Interviewer: The target is the beta-grasp domain of Synechocystis sp. glutamine synthetase: ENIKIIDLKFIDTPGIWQHCSFYYDQLDENSFTEGIPFDGSSIRGWKAINESDMCMVPDPNTATIDPFCKEPTLSMICSIKEPRTG

The starting minibinder is: SNRAVRIARLFARVFIAAMRNTGDYSLRMTRRRARIMGRLMANSFRKAGLGESHLDIAEAIMRDAGREVGMSRRRLRAFMRTFRRTFRREARRN

The two are predicted to dock like this:
């Protein structure tokens, strides 16, 4: 139950690659439109600029499956958007 | 049925990109990819109120995706066998 098969990557404000790992059950149809929420306060620079939660929107065209991991892992690059409406 | 097709096409797009970006078509990687795709597809179907009764749709679309990326008949057969088994297992977990 601790197997992680999803790795989502994005570039933070300072321009450094960051990633979040999830179980496969966190990814569904809506992930690619509404995004996957995460706590932006865990990312340096994001907390200083924005105190709200953020969403990662994976880009399916960037998908890879790491051939060298012992556990199969799907990785995608994400854009970041704020989950706030209106 | 339109939603099952839409979800299956989304994950087929993910699969096609993964095959093209990774480039490893070994039998080992074929089975690993099939397990990932089966789990993801089954989970997304379940969240949409769909399930094992829509497996034929998922299979048809994923088989076409495998052909599109140039999988041999042998590797595609292995992929589809593993995909079906994994999809069913995940669909039945709850």
């Amino acid at each position: 139950e601790n197997i992680k098969i999803i790795d989502l990557k994005f570039i933070d404000t300072p321009g450094i690659w960051q990633h979040c790992s999830f179980y496969y059950d966190q990814l569904d149809e809506n992930s690619f439109t509404e995004g996957i929420p995460f706590d932006g306060s865990s990312i340096r620079g994001w907390k200083a600029i924005n105190e709200s939660d953020m969403c990662m929107v994976p880009d399916p065209n960037t998908a890879t499956i790491d051939p060298f991991c012992k556990e199969p892992t799907l990785s995608m690059i994400c854009s970041i958007k704020e989950p706030r409406t209106g | 049925s339109n939603r099952a097709v839409r979800i299956a096409r989304l994950f087929a797009r993910v699969f096609i990109a993964a095959m093209r970006n990774t480039g490893d078509y070994s039998l080992r990687m074929t089975r690993r990819r099939a397990r990932i795709m089966g789990r993801l597809m089954a989970n997304s179907f379940r969240k949409a109120g769909l399930g094992e009764s829509h497996l034929d749709i998922a299979e048809a679309i994923m088989r076409d995706a495998g052909r599109e990326v140039g999988m041999s008949r042998r590797r595609l057969r292995a992929f589809m066998r593993t995909f079906r088994r994994t999809f069913r297992r995940e669909a039945r977990r709850n």

Designer: All structures and binding effects here are computed predictions, not measurements.

Interviewer: Binder R93, in a loop, grazes target Y24. How does R93H compare with the starting design?

Designer: It probably matches it, so the starting design stays. Histidine only brushes target E1 and Y24, which suggests that neither side chain contributes much.

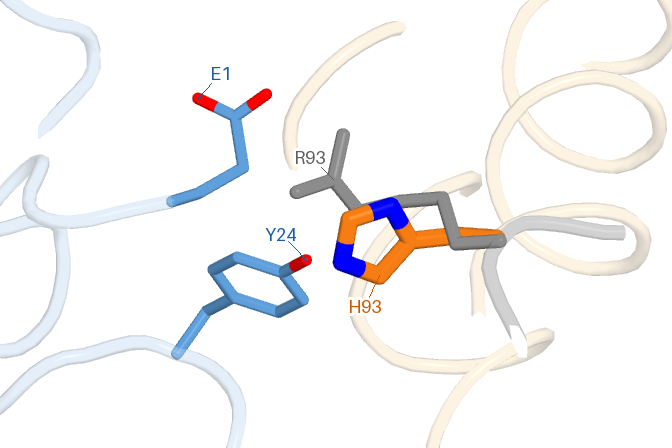
R93H near target E1 and Y24, with the old side chain gray, the new one orange and target residues blue. Each close-up shows one of several predicted models, with close polar atoms joined by dashes; a bond that most other predictions lack is treated as absent in the text.

Interviewer: Binder N21, in helix 1, hydrogen-bonds to the target backbone at N61 and A63 and rests against T64. What happens with N21W?

Designer: Predicted binding deteriorates sharply, and no reliable pose emerges. Tryptophan probably cannot fit there or reproduce the small amide's hydrogen bonds.

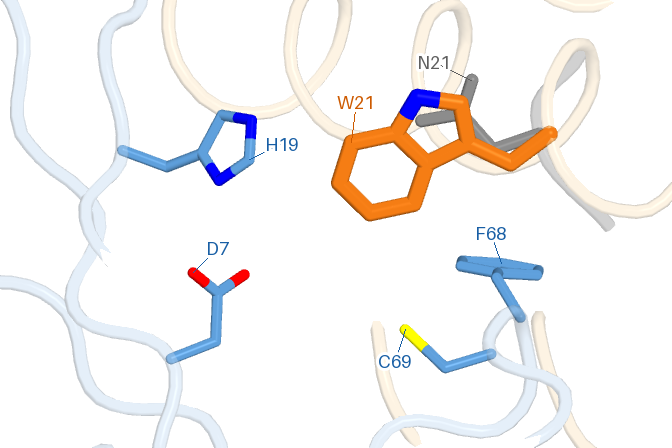
N21W, with the old binder overlaid on the new pose, and target D7, H19, F68 and C69.

Interviewer: In binder helix 1, V14 meets target F32, P60 and L74, and A17 meets target N61. Is V14I with A17I better, worse or equivalent?

Designer: A far worse binder, by prediction, with no dependable placement. Two larger, branched side chains may crowd this face, though neither can be blamed individually.

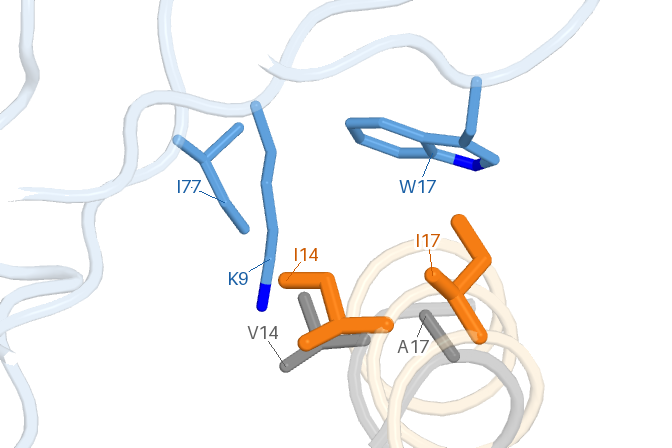
V14I and A17I, with the old binder overlaid on the new pose, and target K9, W17 and I77.

Interviewer: Binder S44, in helix 3, touches target D28 and hydrogen-bonds to the backbone of target E29. Binder R73, in helix 5, has no steady contact. How does S44A with R73E compare?

Designer: It probably underperforms the starting design. Alanine loses the hydrogen bond and only skims target D28. That may contribute, but so may the charge reversal at binder position 73.

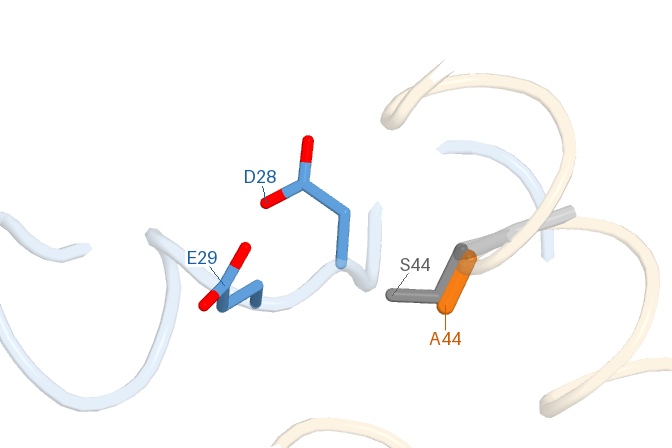
S44A with target D28 and E29.

Interviewer: Binder S26, in helix 2, has no lasting contact, while I36, in helix 3, lies against target I65 and P72. What happens with S26G and I36L?

Designer: Computed binding falls steeply, leaving no trustworthy pose. Glycine might loosen helix 2, but this mutant cannot separate the two effects.

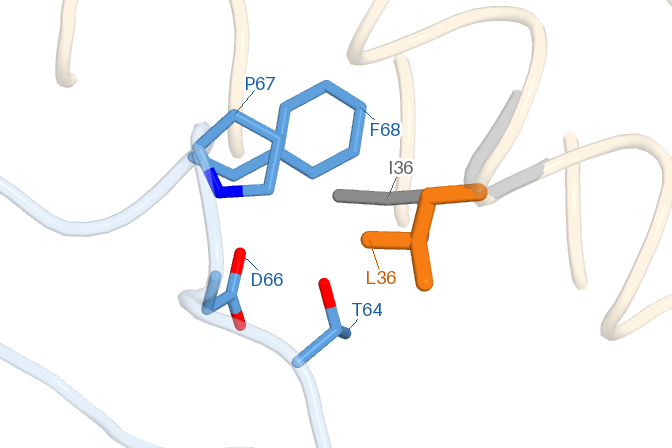
I36L, with the old binder overlaid on the new pose, and target T64, D66, P67 and F68.

Interviewer: Binder R33, in helix 3, leans on target I65. Is R33N better, worse or equivalent?

Designer: It is predicted to bind better and becomes the best design so far. Asparagine hardly reaches target I65, so the contacts don't explain the gain. Removing a long, charged side chain beside a hydrophobic residue may help.

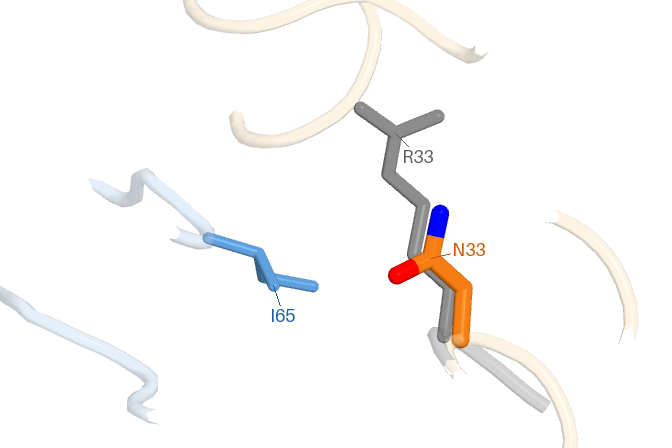
R33N with target I65.

Interviewer: Binder R13, in helix 1, touches target P60 and hydrogen-bonds to target N61. Binder R39, in helix 3, meets target Y24 and the similarly charged K4. How does R13P with R39L compare?

Designer: It probably matches the best design so far and isn't kept. Proline loses the hydrogen bond, while leucine still meets target Y24 without repelling K4. A cost and a benefit may cancel.

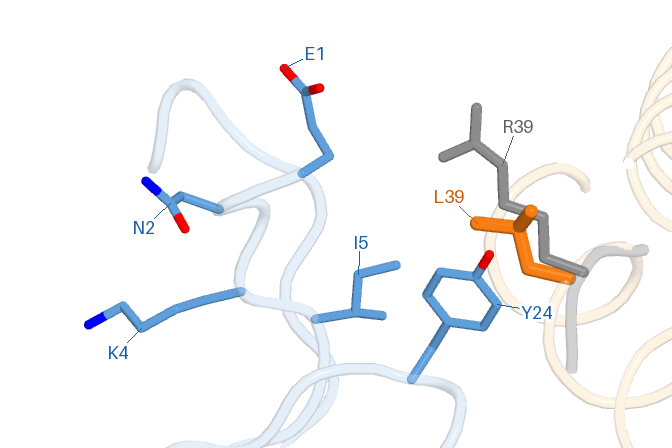
R39L with target E1, N2, K4, I5 and Y24.

Interviewer: Binder N33 grazes target I65. Binder K47, in helix 3, forms a salt bridge with target D28 and a hydrogen bond to the backbone of target D25. What happens with N33M and K47L?

Designer: Predicted binding stays level, so neither is kept. Leucine touches target D28 but loses both polar links. Methionine settles against target I65, possibly compensating.

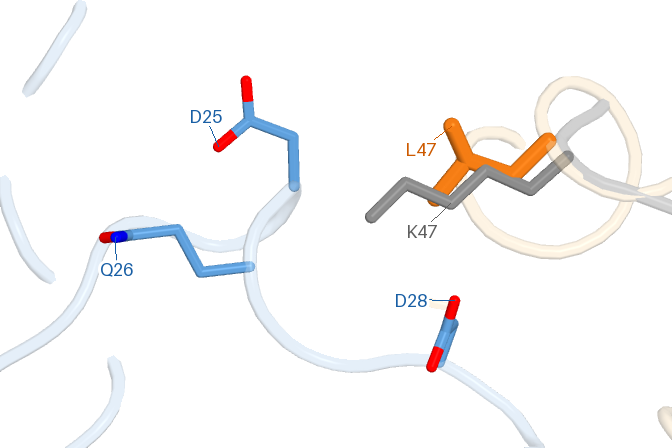
K47L with target D25, Q26 and D28.

Interviewer: With binder K47 holding target D25 and D28, and binder R93 brushing target Y24, is K47Y with R93K better, worse or equivalent?

Designer: Far worse in predicted binding, with no reliable pose. Since positions 47 and 93 tolerate other replacements, I suspect tyrosine's bulky ring, though it isn't tested alone.

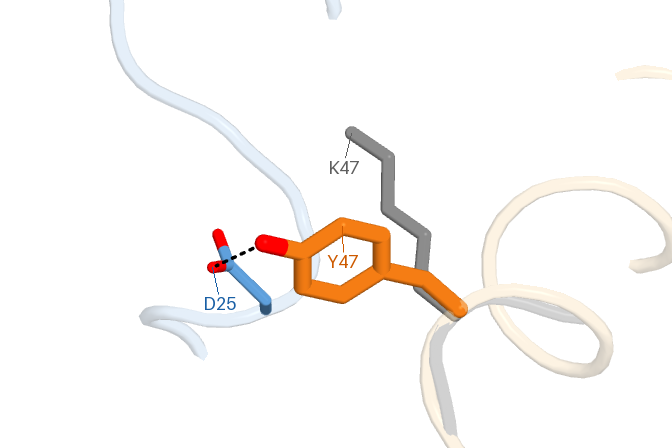
K47Y, with the old binder overlaid on the new pose, and target D25.

Interviewer: Binder L10, in helix 1, sits against target E29 and F32. How does L10I compare?

Designer: It probably underperforms the best design so far. Isoleucine keeps both partners, but binder R6 loses its salt bridge to target E29. Branching next to the backbone may shift how the helix sits.

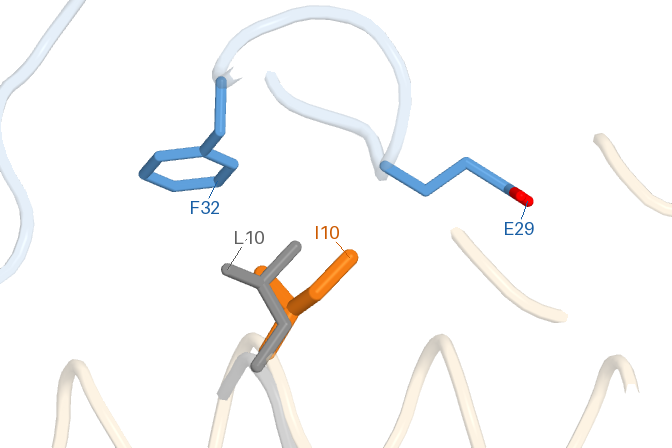
L10I with target E29 and F32.

Interviewer: Binder R13 still touches target P60 and hydrogen-bonds to target N61. What happens with R13P alone?

Designer: Binding is expected to deteriorate. Proline loses that bond, only skims target P60 and probably distorts the helix. This suggests R39L offsets it in the earlier pair.

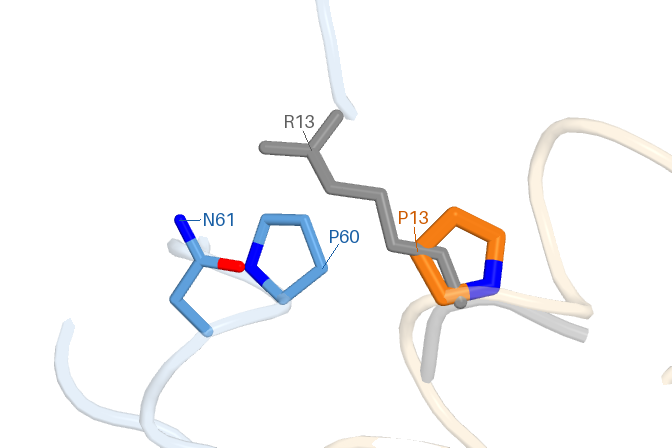
R13P with target P60 and N61.

Interviewer: Binder R39 lies against target K4 and Y24, while binder H54, in a loop, has no steady contact. Is R39L with H54Y better, worse or equivalent?

Designer: A slightly better binder, by prediction, and both mutations carry forward. Leucine keeps both partners, and tyrosine makes no lasting contact. Relief of charge repulsion with target K4 is plausible, though H54Y may contribute.

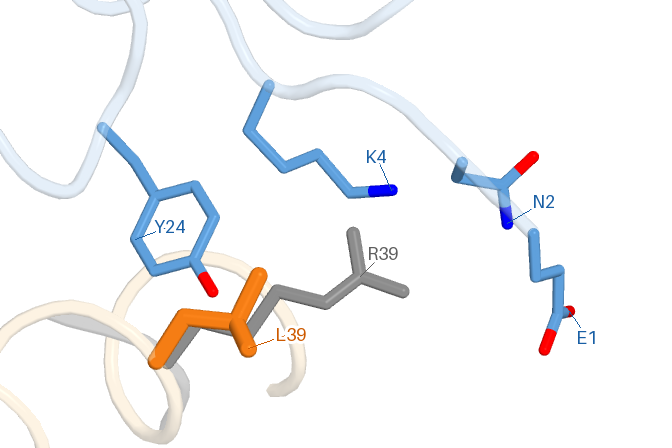
R39L with target E1, N2, K4 and Y24.

Interviewer: Binder I36 contacts target I65 and P72. How does I36L alone compare?

Designer: It probably matches the best design so far and isn't adopted. Leucine keeps target I65 and exchanges P72 for I3 and L74, apparently an even trade. That casts suspicion on S26G in the earlier pair, although the background differs.

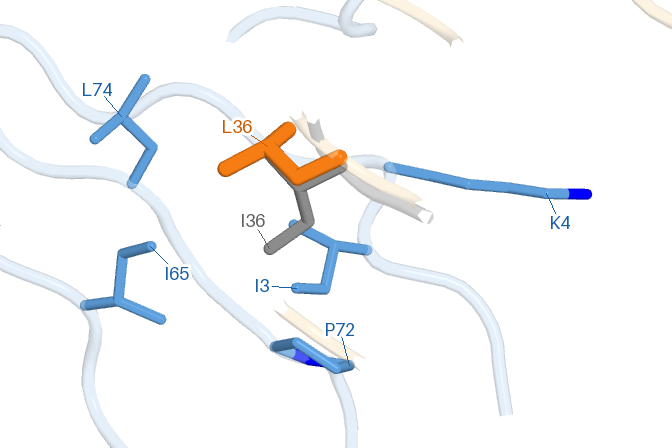
I36L with target I3, K4, I65, P72 and L74.

Interviewer: Binder V14 nestles among target F32, P60 and L74. What happens with V14L?

Designer: Modelled binding deteriorates. Leucine touches target F32, A63, L74 and M76 but leaves P60, and binder F11 loses target F32. As with the mutant containing V14I, the site may favor valine's smaller size.

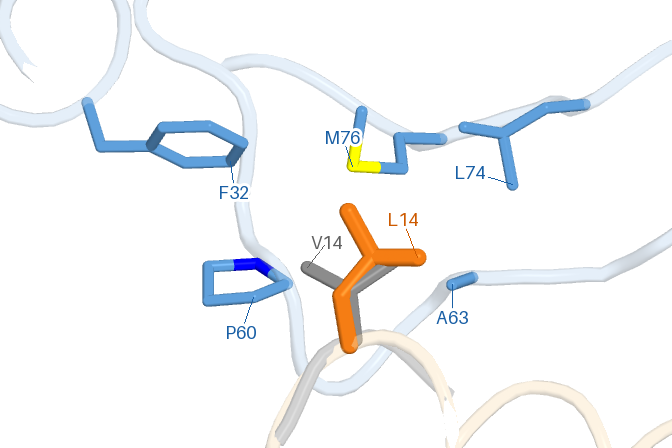
V14L with target F32, P60, A63, L74 and M76.

Interviewer: Binder A17 rests on target N61. Is A17W better, worse or equivalent?

Designer: It is predicted to bind worse, even though tryptophan touches target P60 and N61 and hydrogen-bonds to the latter. Binder L40 loses target L27, so the large ring may disturb the fit elsewhere.

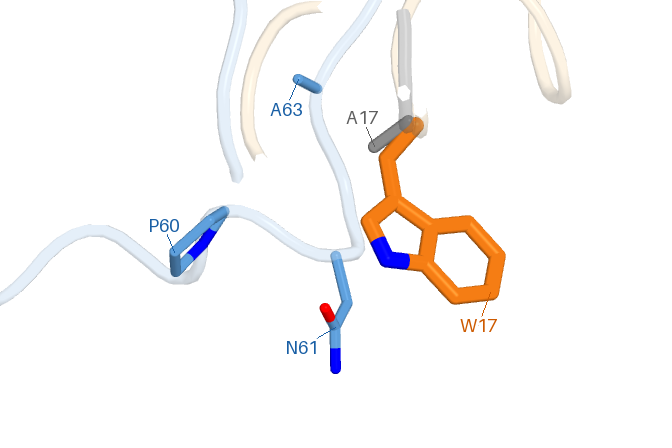
A17W with target P60, N61 and A63.

Interviewer: Binder F45, in helix 3, and M62, in helix 4, make no steady target contact. How does F45Y with M62H compare?

Designer: It probably matches the best design so far, and neither is kept. The new side chains don't engage the target either, and contact shifts elsewhere seem to balance.

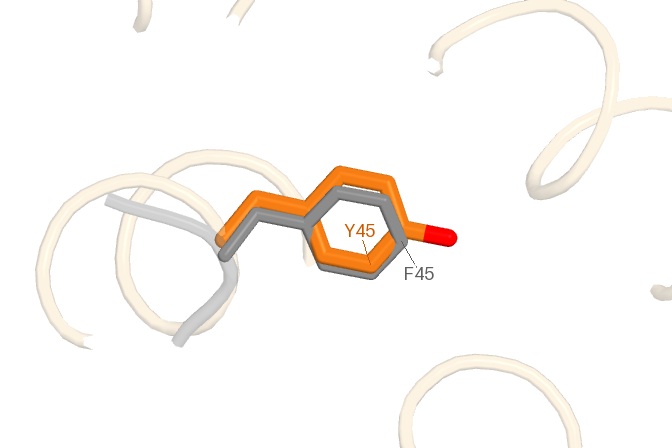
F45Y, with no target residue near enough to draw.

Interviewer: Binder R13 contacts target P60 and N61, and binder K47 holds target D25 and D28. What happens with R13E and K47R?

Designer: Predicted binding stays level, and the pair is dropped. Arginine preserves lysine's links, while glutamate only brushes target P60. The hydrogen bond to target N61 may be dispensable, which points to helix distortion as proline's cost.

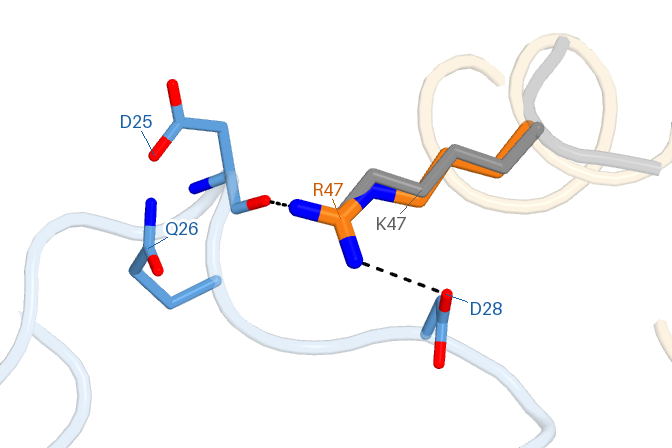
K47R with target D25, Q26 and D28.

Interviewer: Binder L10 meets target E29 and F32, and binder L40, in helix 3, meets target Y24 and L27. Is L10M with L40M better, worse or equivalent?

Designer: Far worse in computed binding. Binder M10 keeps its partners, but M40 moves to target L74, and binder F11 and R13 lose packing contacts. Flexible methionines may seat the helices poorly, though their separate effects are unknown.

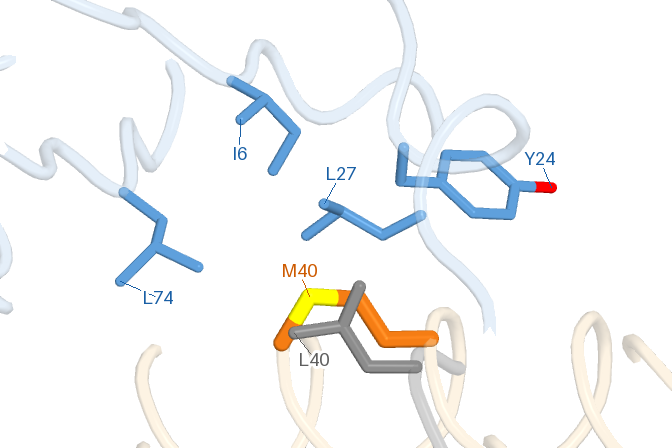
L40M with target I6, Y24, L27 and L74.

Interviewer: Binder F11, in helix 1, lies against target D28 and F32, and binder I36 against target I65 and P72. How does F11Y with I36L compare?

Designer: It probably outperforms the best design so far by a little, and both are kept. Leucine adds target K4 to its predecessor's partners, while tyrosine only grazes target L27, D28 and F32. Binder L40 and S44 lose contacts, so the gain has no clear structural explanation. Since I36L alone is neutral, tyrosine or the combination may be responsible.

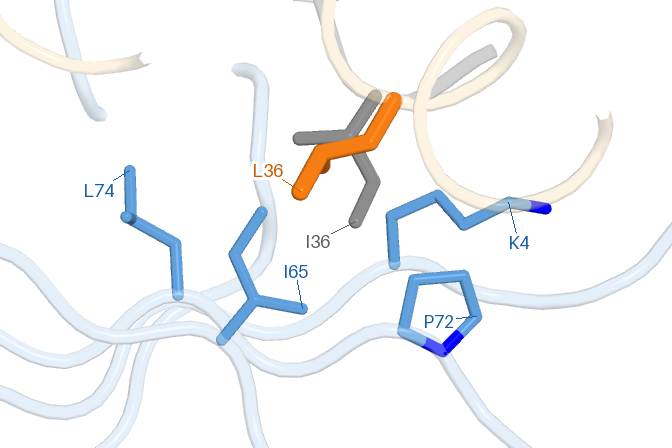
I36L with target K4, I65, P72 and L74.

Interviewer: Which design is best overall?

Designer: The one carrying F11Y, R33N, I36L, R39L and H54Y. It is predicted to bind far better than the start, with moderate confidence in its modelled interface.

Its sequence is: SNRAVRIARLYARVFIAAMRNTGDYSLRMTRRNARLMGLLMANSFRKAGLGESYLDIAEAIMRDAGREVGMSRRRLRAFMRTFRRTFRREARRN

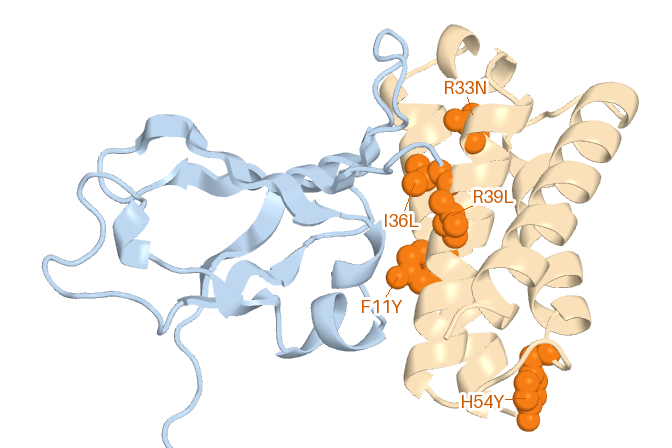
The final complex, with the target pale blue, the binder pale orange and the mutated side chains as orange spheres.

Interviewer: What does this target want from a binder?

Designer: The predictions favor an interface carried by binder helices 1 and 3. In helix 1, they prefer leucine at 10 and valine at 14 against target F32, and a small alanine at 17. Binder N21 and T22 hydrogen-bond to the target backbone, while binder R3 and R6 pair with target E29.

In helix 3, they favor aliphatic side chains at 36, against target I65 and P72, and at 39 and 40, against target Y24. Asparagine is preferred to arginine at 33, and an uncharged residue at 39 seems to suit target K4. Lysine or arginine at 47 pairs with target D28, though that salt bridge may not be essential.

They disfavor extra bulk at binder positions 14, 17 and 21, isoleucine at 10 and proline at 13. Glycine at 26, tyrosine at 47 and methionines at 10 and 40 are also suspect, but appear only in paired mutations. Overall, they favor side chains that preserve the fit of both helices over larger ones that simply add contacts.